The starting design is a 126-residue nanobody that settles into no reliable position on its target, a rhodanese-related sulfurtransferase from Rhodobacterales. Every structure here is a model, and every statement about binding is a prediction drawn from the modeled interface.

Target: MLNFMMGRQATASRMSPQEAVTKSKNGEVIVVDVRDHNELMMTGKAEGAVHIPLSVLQMQVNPSSPDFHPALDTSKPIAVYCASGARSSMAAQVFQQHGFDEVHNIGGLGHWQMAGGNIERA

Starting nanobody: QVQLVESGGGLVQAGGSLRLSCAASGNIASVYRVGWYRQTPGSQRELVATIQNKDGRYAGNTNYVDSVKGRFTISGDNAKNTVYLQMSSLKPEDTAVYYCNLSQWDRDTDRVYNYWGQGTQVTVSS

Computed backbone of the complex, before any changes:
């Protein structure tokens, strides 16, 4: 399922978790885990994902900040997940405010796993 | 530890030029970005320019705040581990303390570390 309109923002279609798994392996999307550190310690994170807790996201996604995360690239799509999707929805808005043109909420780590994504331990 | 030594600040007339230098030493193996920030009293530090370090070379992407584009140029000398800010066509609003910043990324722990110099004053008189 590729085509989804975000009504409030009139933005592009939503990337599915399966698309995110495939594109992450090819380096075509940056997957971001916005959960807290303790959650990663319990479950691991999506293989290859950048970990940026929602609490510090504003500082780490701003390209003008010295805290800009080195694994981020404003020229690539972002696929963000959390435990269930609520925090990743907020995170998507933060990315969009900082010049990331294509940002997708792919739900939770469980959706990544069900799509065949690998988990790496923290 | 990383140590940063800034130099090249001073007093200059509007329209003039200065070249700032930031020499880095210590454990700099994982540096990924070096840059210049500036600050006036009562304000937060503002980005001026950054240059990415890719594979030990200051030849990666640069970024500039709009107010200095076309006037300032950031560059690096890999042999000296030094980053420069060439400042031309200086204006009174460029008056500030300029700080060198170096960012490292420890991929094993996924932590970002920032180091700052002591700052160098640039004063542009009209």
């Amino acid at each position: 399922m590729l085509n989804f309109m975000m009504g409030r923002q009139a933005t592009a279609s939503r990337m599915s978790p399966q698309e995110a798994v495939t594109k992450s392996k090819n380096g075509e999307v940056i997957v971001v885990d916005v959960r807290d550190h303790n959650e990663l310690m319990m479950t691991g994170k999506a293989e290859g994902a950048v970990h940026i807790p929602l609490s510090v996201l504003q500082m780490q996604v701003n390209p003008s900040s010295p805290d800009f995360h080195p694994a981020l690239d404003t020229s690539k799509p972002i696929a963000v997940y959390c435990a269930s999707g609520a925090r990743s929805s907020m995170a998507a808005q933060v990315f969009q405010q900082h010049g990331f043109d294509e940002v997708h909420n792919i739900g939770g780590l469980g959706h990544w796993q069900m799509a065949g994504g690998n988990i790496e331990r923290a | 530890q990383v140590q940063l030594v800034e130099s090249g600040g001073g007093l200059v007339q509007a329209g003039g030029s200065l070249r700032l230098s930031c020499a880095a030493s210590g454990n700099i193996a994982s540096v990924y970005r070096v840059g210049w920030y500036r600050q006036t009293p009562g304000s937060q530090r503002e980005l001026v320019a950054t240059i990415q370090n890719k594979d030990g070379r200051y030849a990666g992407n640069t970024n500039y705040v709009d107010s200095v584009k076309g006037r300032f140029t950031i560059s690096g000398d890999n042999a000296k581990n030094t980053v420069y800010l060439q400042m031309s066509s200086l204006k009174p609003e460029d008056t500030a303390v300029y700080y060198c910043n170096l960012s490292q990324w420890d991929r094993d722990t996924d932590r970002v570390y920032n180091y700052w110099g002591q700052g160098t004053q640039v004063t542009v008189s009209s």

Residues are numbered sequentially along each chain, without an antibody numbering scheme. Each variant is compared with the parent, the best design so far, and all mutations are in the nanobody.

## V112->I

In CDR3, V112->I is predicted to strengthen binding. The nanobody now has a defined position, with I112 resting against target H69 and P70. Isoleucine's extra carbon plausibly improves the fit against these rings. This variant becomes the parent.

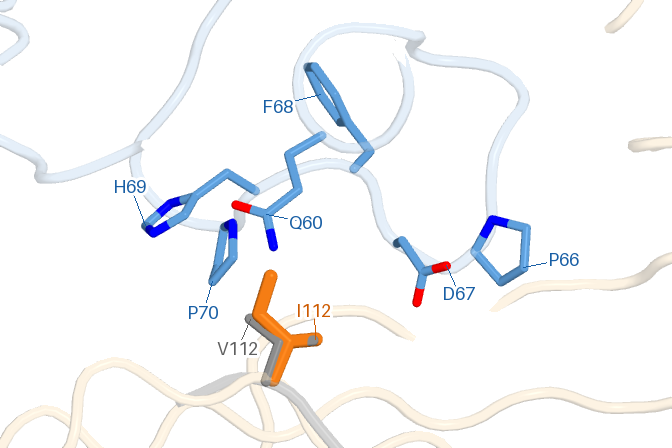
V112->I beside target Q60 and P66 through P70, with the old side chain gray, the new one orange and target residues blue. The close-ups each come from a single predicted structure, whose polar contacts are dashed; the text follows the consensus of the predictions, so the two can differ.

## S103->D

The CDR3 mutation S103->D underperforms badly in silico. Serine only grazes target P66, yet with aspartate no dependable binding arrangement emerges. The site may lack room for a larger side chain, and a negative charge could add to the cost.

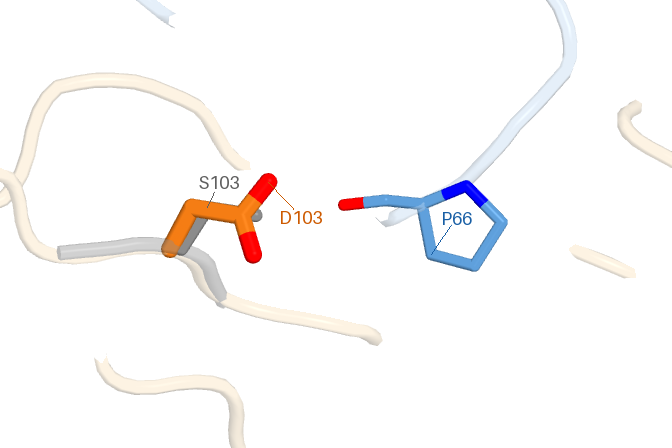
S103->D near target P66, with the variant laid onto the parent's pose.

## D110->N

D110->N, also in CDR3, is predicted to boost binding greatly. Asparagine keeps aspartate's hydrogen bond to target H69 and adds one to the backbone of target H51, while I112 gains contact with target D67. The amide is similar in size but can donate hydrogen bonds, which may explain the gain. The mutation is carried forward.

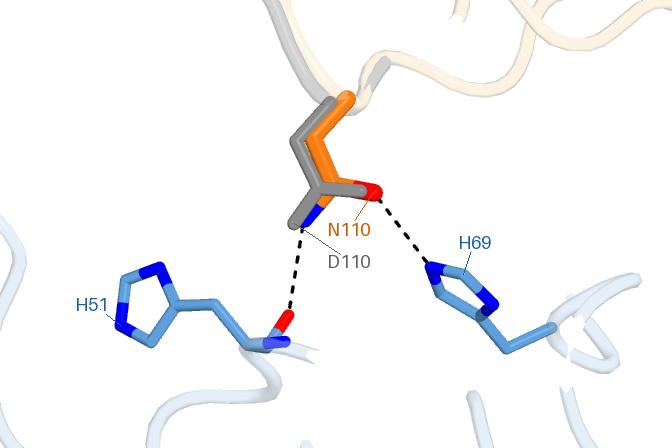
D110->N with target H51 and H69.

## Y32->F

Predicted binding is essentially unchanged by Y32->F in CDR1. Removing the hydroxyl costs a hydrogen bond to the backbone of target F68, but the ring still lies against target P70. That bond appears dispensable. The parent keeps tyrosine.

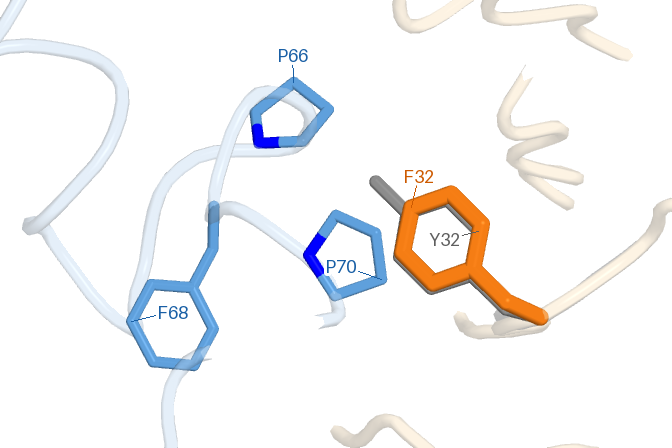
Y32->F with target P66, F68 and P70.

## N110->I

N110->I is predicted to weaken binding severely. Isoleucine's side chain cannot reproduce the hydrogen bonds to target H51 and H69, and the model no longer places the nanobody with confidence. This spot seems to need a polar group.

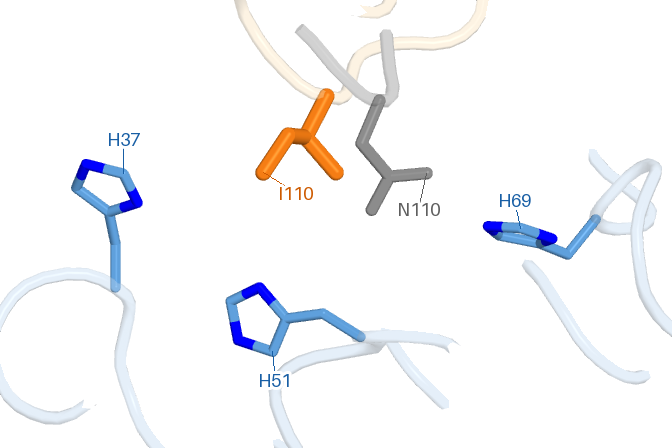
N110->I with target H37, H51 and H69.

## S103->N

With S103->N, the variant falls far below the parent in silico. In this parent, serine hydrogen-bonds to the backbone of target P66, whereas asparagine only brushes P66, F68 and P70. Nanobody W105 gains contact with target A71, but Y32 loses its bond to target F68 and I112 leaves target D67. Since asparagine is neutral, size looks like a problem in itself.

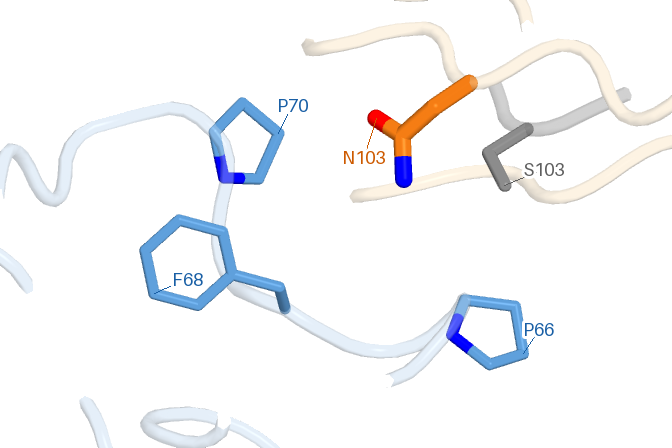
S103->N with target P66, F68 and P70.

## N101->Y

In CDR3, N101->Y is predicted to diminish binding. Asparagine scarcely reaches target P66, while tyrosine presses against it and hydrogen-bonds to its backbone. However, I112 loses contact with target D67. The bulky ring may gain its local contacts at the expense of the surrounding fit.

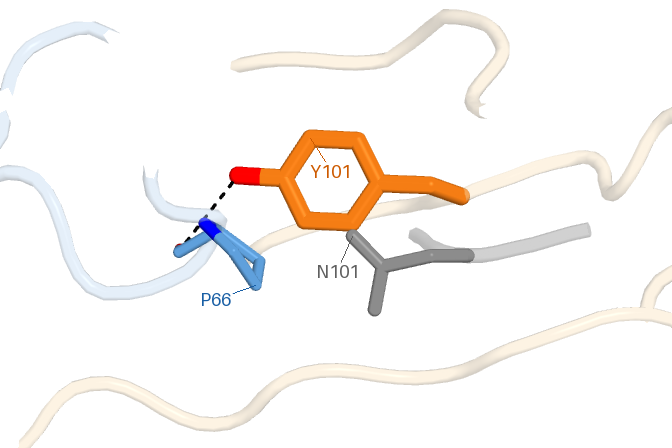
N101->Y with target P66.

## N114->S

Shortening a CDR3 side chain with N114->S underperforms in silico. Asparagine sits against target P66 and hydrogen-bonds to both its backbone and target D67. Serine only skims these residues, so it is probably too short to substitute.

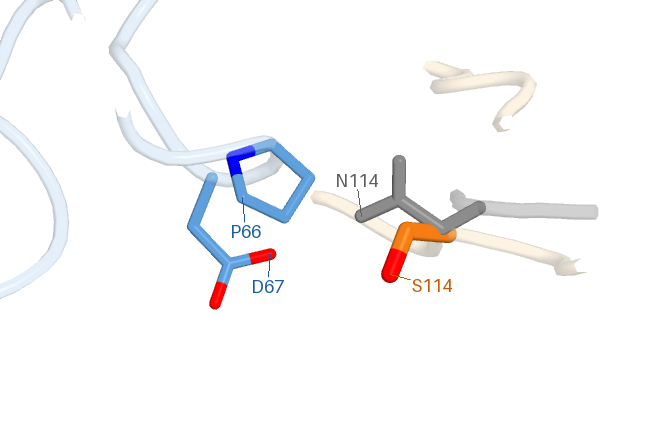
N114->S with target P66 and D67.

## N114->E

N114->E is predicted to weaken binding sharply. Asparagine's contacts with target P66 and D67 give way to an uncertain placement of the whole nanobody. Glutamate is longer, cannot donate the same hydrogen bonds and would bring negative charge near D67, any of which could contribute.

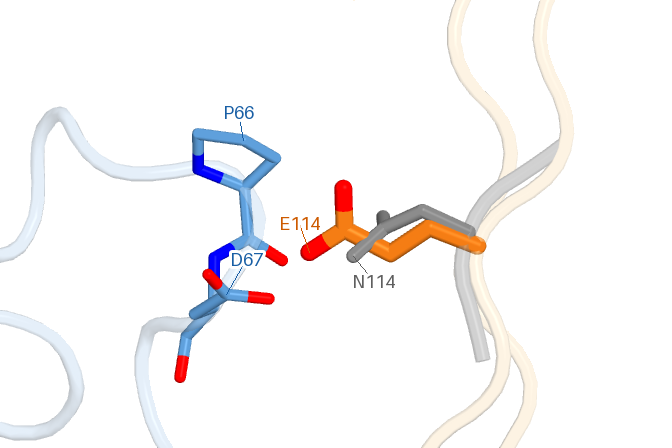
N114->E near target P66 and D67, with the variant laid onto the parent's pose.

## N110->R

The N110->R variant underperforms the parent in silico. Arginine gives up the bonds to target H51 and H69, making only glancing contact with H51, and I112 loses H69. Nanobody R33 trades a backbone bond at target P66 for one at P63, and nanobody N61 bonds to target D73. Arginine can donate hydrogen bonds but is probably too long to do so here.

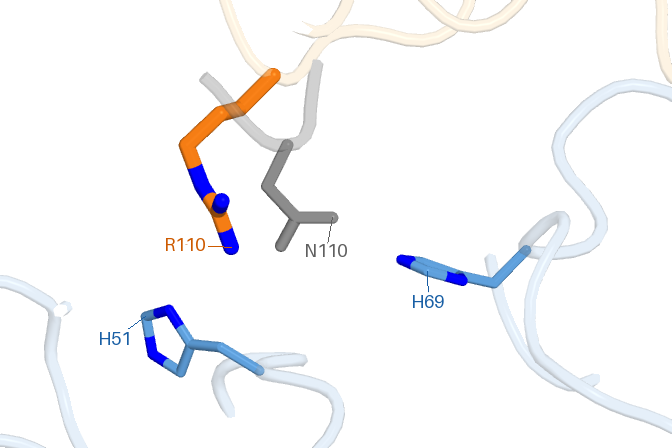
N110->R with target H51 and H69.

## S103->Y

A large drop in binding is predicted for S103->Y. Tyrosine replaces serine's bond to target P66 with packing against D67, F68 and P70, and the nanobody shifts. Its V31 reaches target A71, its R33 moves from target P66 to H69 and P70, and its Y32 loses target F68 and P70. The ring appears to fit only by displacing the nanobody.

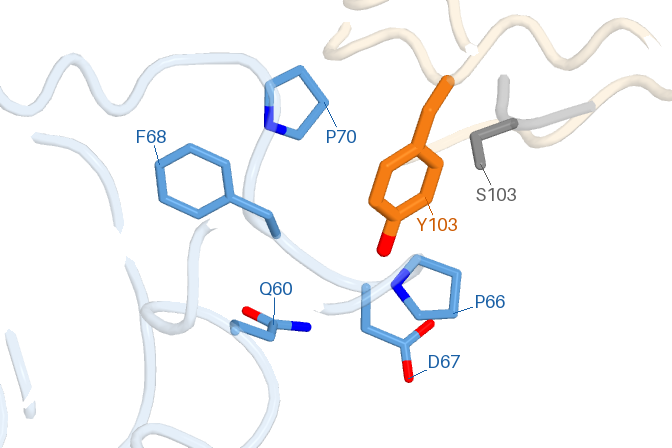
S103->Y with target Q60, P66, D67, F68 and P70.

## R33->G

In CDR1, R33->G is predicted to diminish binding drastically. Arginine hydrogen-bonds to the backbone of target S65 and P66. Without it, the nanobody docks differently, leaving glycine in faint contact with target M114. This suggests that R33 anchors the nanobody to the target loop.

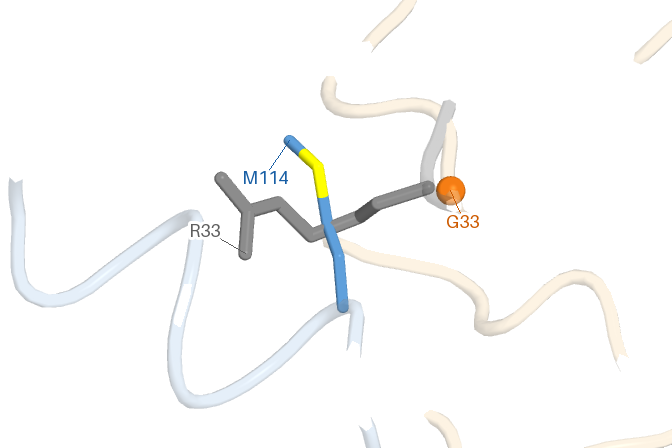
R33->G near target M114, with the parent laid onto the new pose.

## R33->K

R33->K underperforms by a wide margin in silico. Lysine retains the backbone bond to target S65 but loses the one to P66. Positive charge alone seems insufficient: arginine's broad guanidinium group is better shaped to bridge neighboring backbone carbonyls.

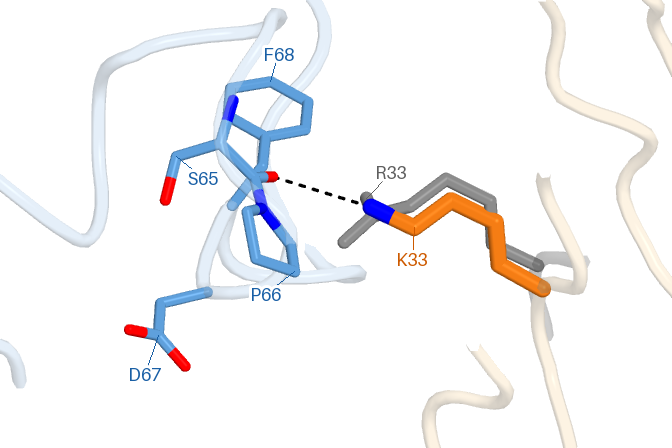
R33->K with target S65, P66, D67 and F68.

## S103->W

For S103->W, the prediction is much weaker binding. Serine's bond to target P66 is gone, and no trustworthy docking arrangement remains. Acidic, amide and aromatic replacements have all fared poorly, consistent with a cramped site.

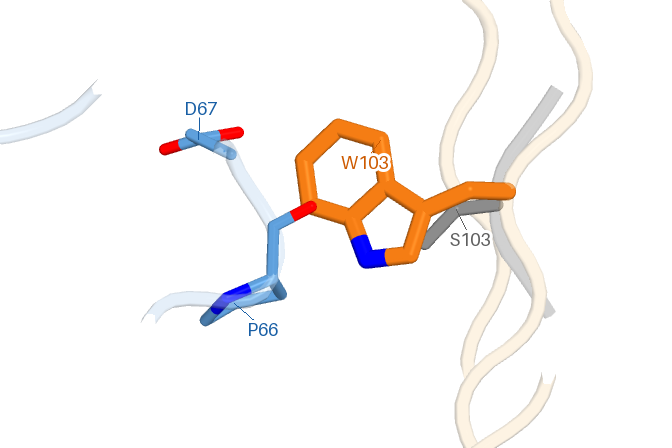
S103->W near target P66 and D67, with the variant laid onto the parent's pose.

## A29->F

The CDR1 mutation A29->F far outperforms the parent in silico. Neither side chain makes lasting contact with the target, but the nanobody shifts. Its V31 now meets target P70 and A71, R33 exchanges a backbone bond at target P66 for one at H69, and Y32 releases target F68 and P70. Phenylalanine may reshape CDR1, although similar changes accompany S103->Y, so these contacts alone do not explain the gain. This mutation is kept.

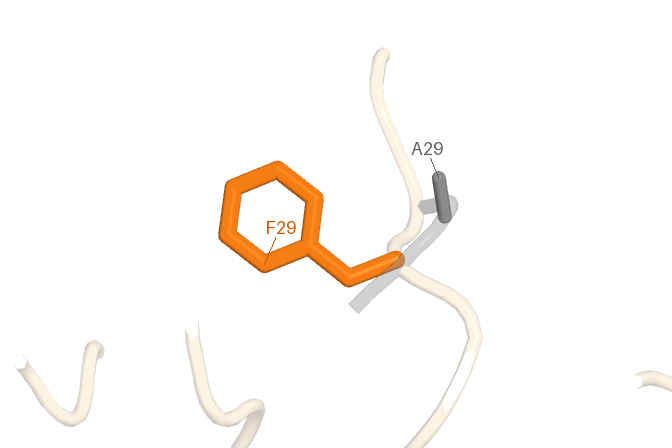
A29->F with the parent laid onto the new pose and no target residue close enough to draw.

## What the predictions favor

The best design combines V112->I, D110->N and A29->F. It greatly outperforms the start in silico and has a confidently modeled interface.

Final nanobody: QVQLVESGGGLVQAGGSLRLSCAASGNIFSVYRVGWYRQTPGSQRELVATIQNKDGRYAGNTNYVDSVKGRFTISGDNAKNTVYLQMSSLKPEDTAVYYCNLSQWDRDTNRIYNYWGQGTQVTVSS

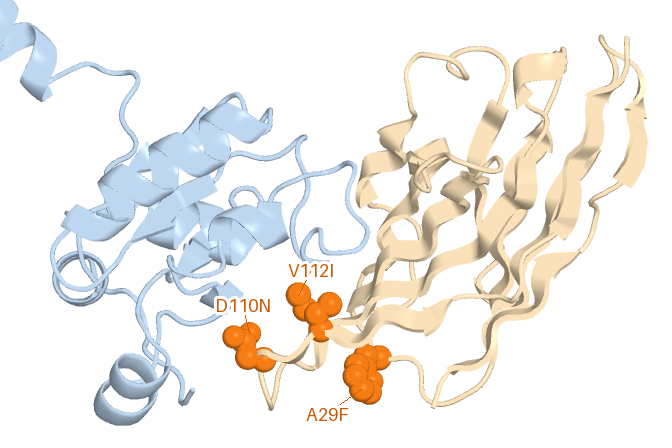
The final complex, with the target pale blue, the nanobody pale orange and side chains that differ from the start as orange spheres.

The predictions favor a binder that grips the target loop from S64 to D73, combining backbone hydrogen bonds with packing around its prolines. Nanobody R33 bonds to the backbone of target F68, H69 and L72, and Q52 to that of target P70 and L72. Nanobody V31, W105 and I112 cover target P70, while framework Y37 and W116 flank target P66. Of these, only positions 33 and 112 are tested, favoring arginine and isoleucine respectively. Nanobody K54 lies near the like-charged target K76, an untested possible liability.

Elsewhere, the models prefer asparagine's compact, neutral amide at 110, facing target H51, and at 114, facing target P66. They also favor a small serine at 103 and phenylalanine at 29, which seems to act indirectly. They argue against enlarging 103, placing tyrosine at 101, replacing R33 even with lysine, and putting charge at 110 or 114, a hydrophobic side chain at 110 or a shorter one at 114.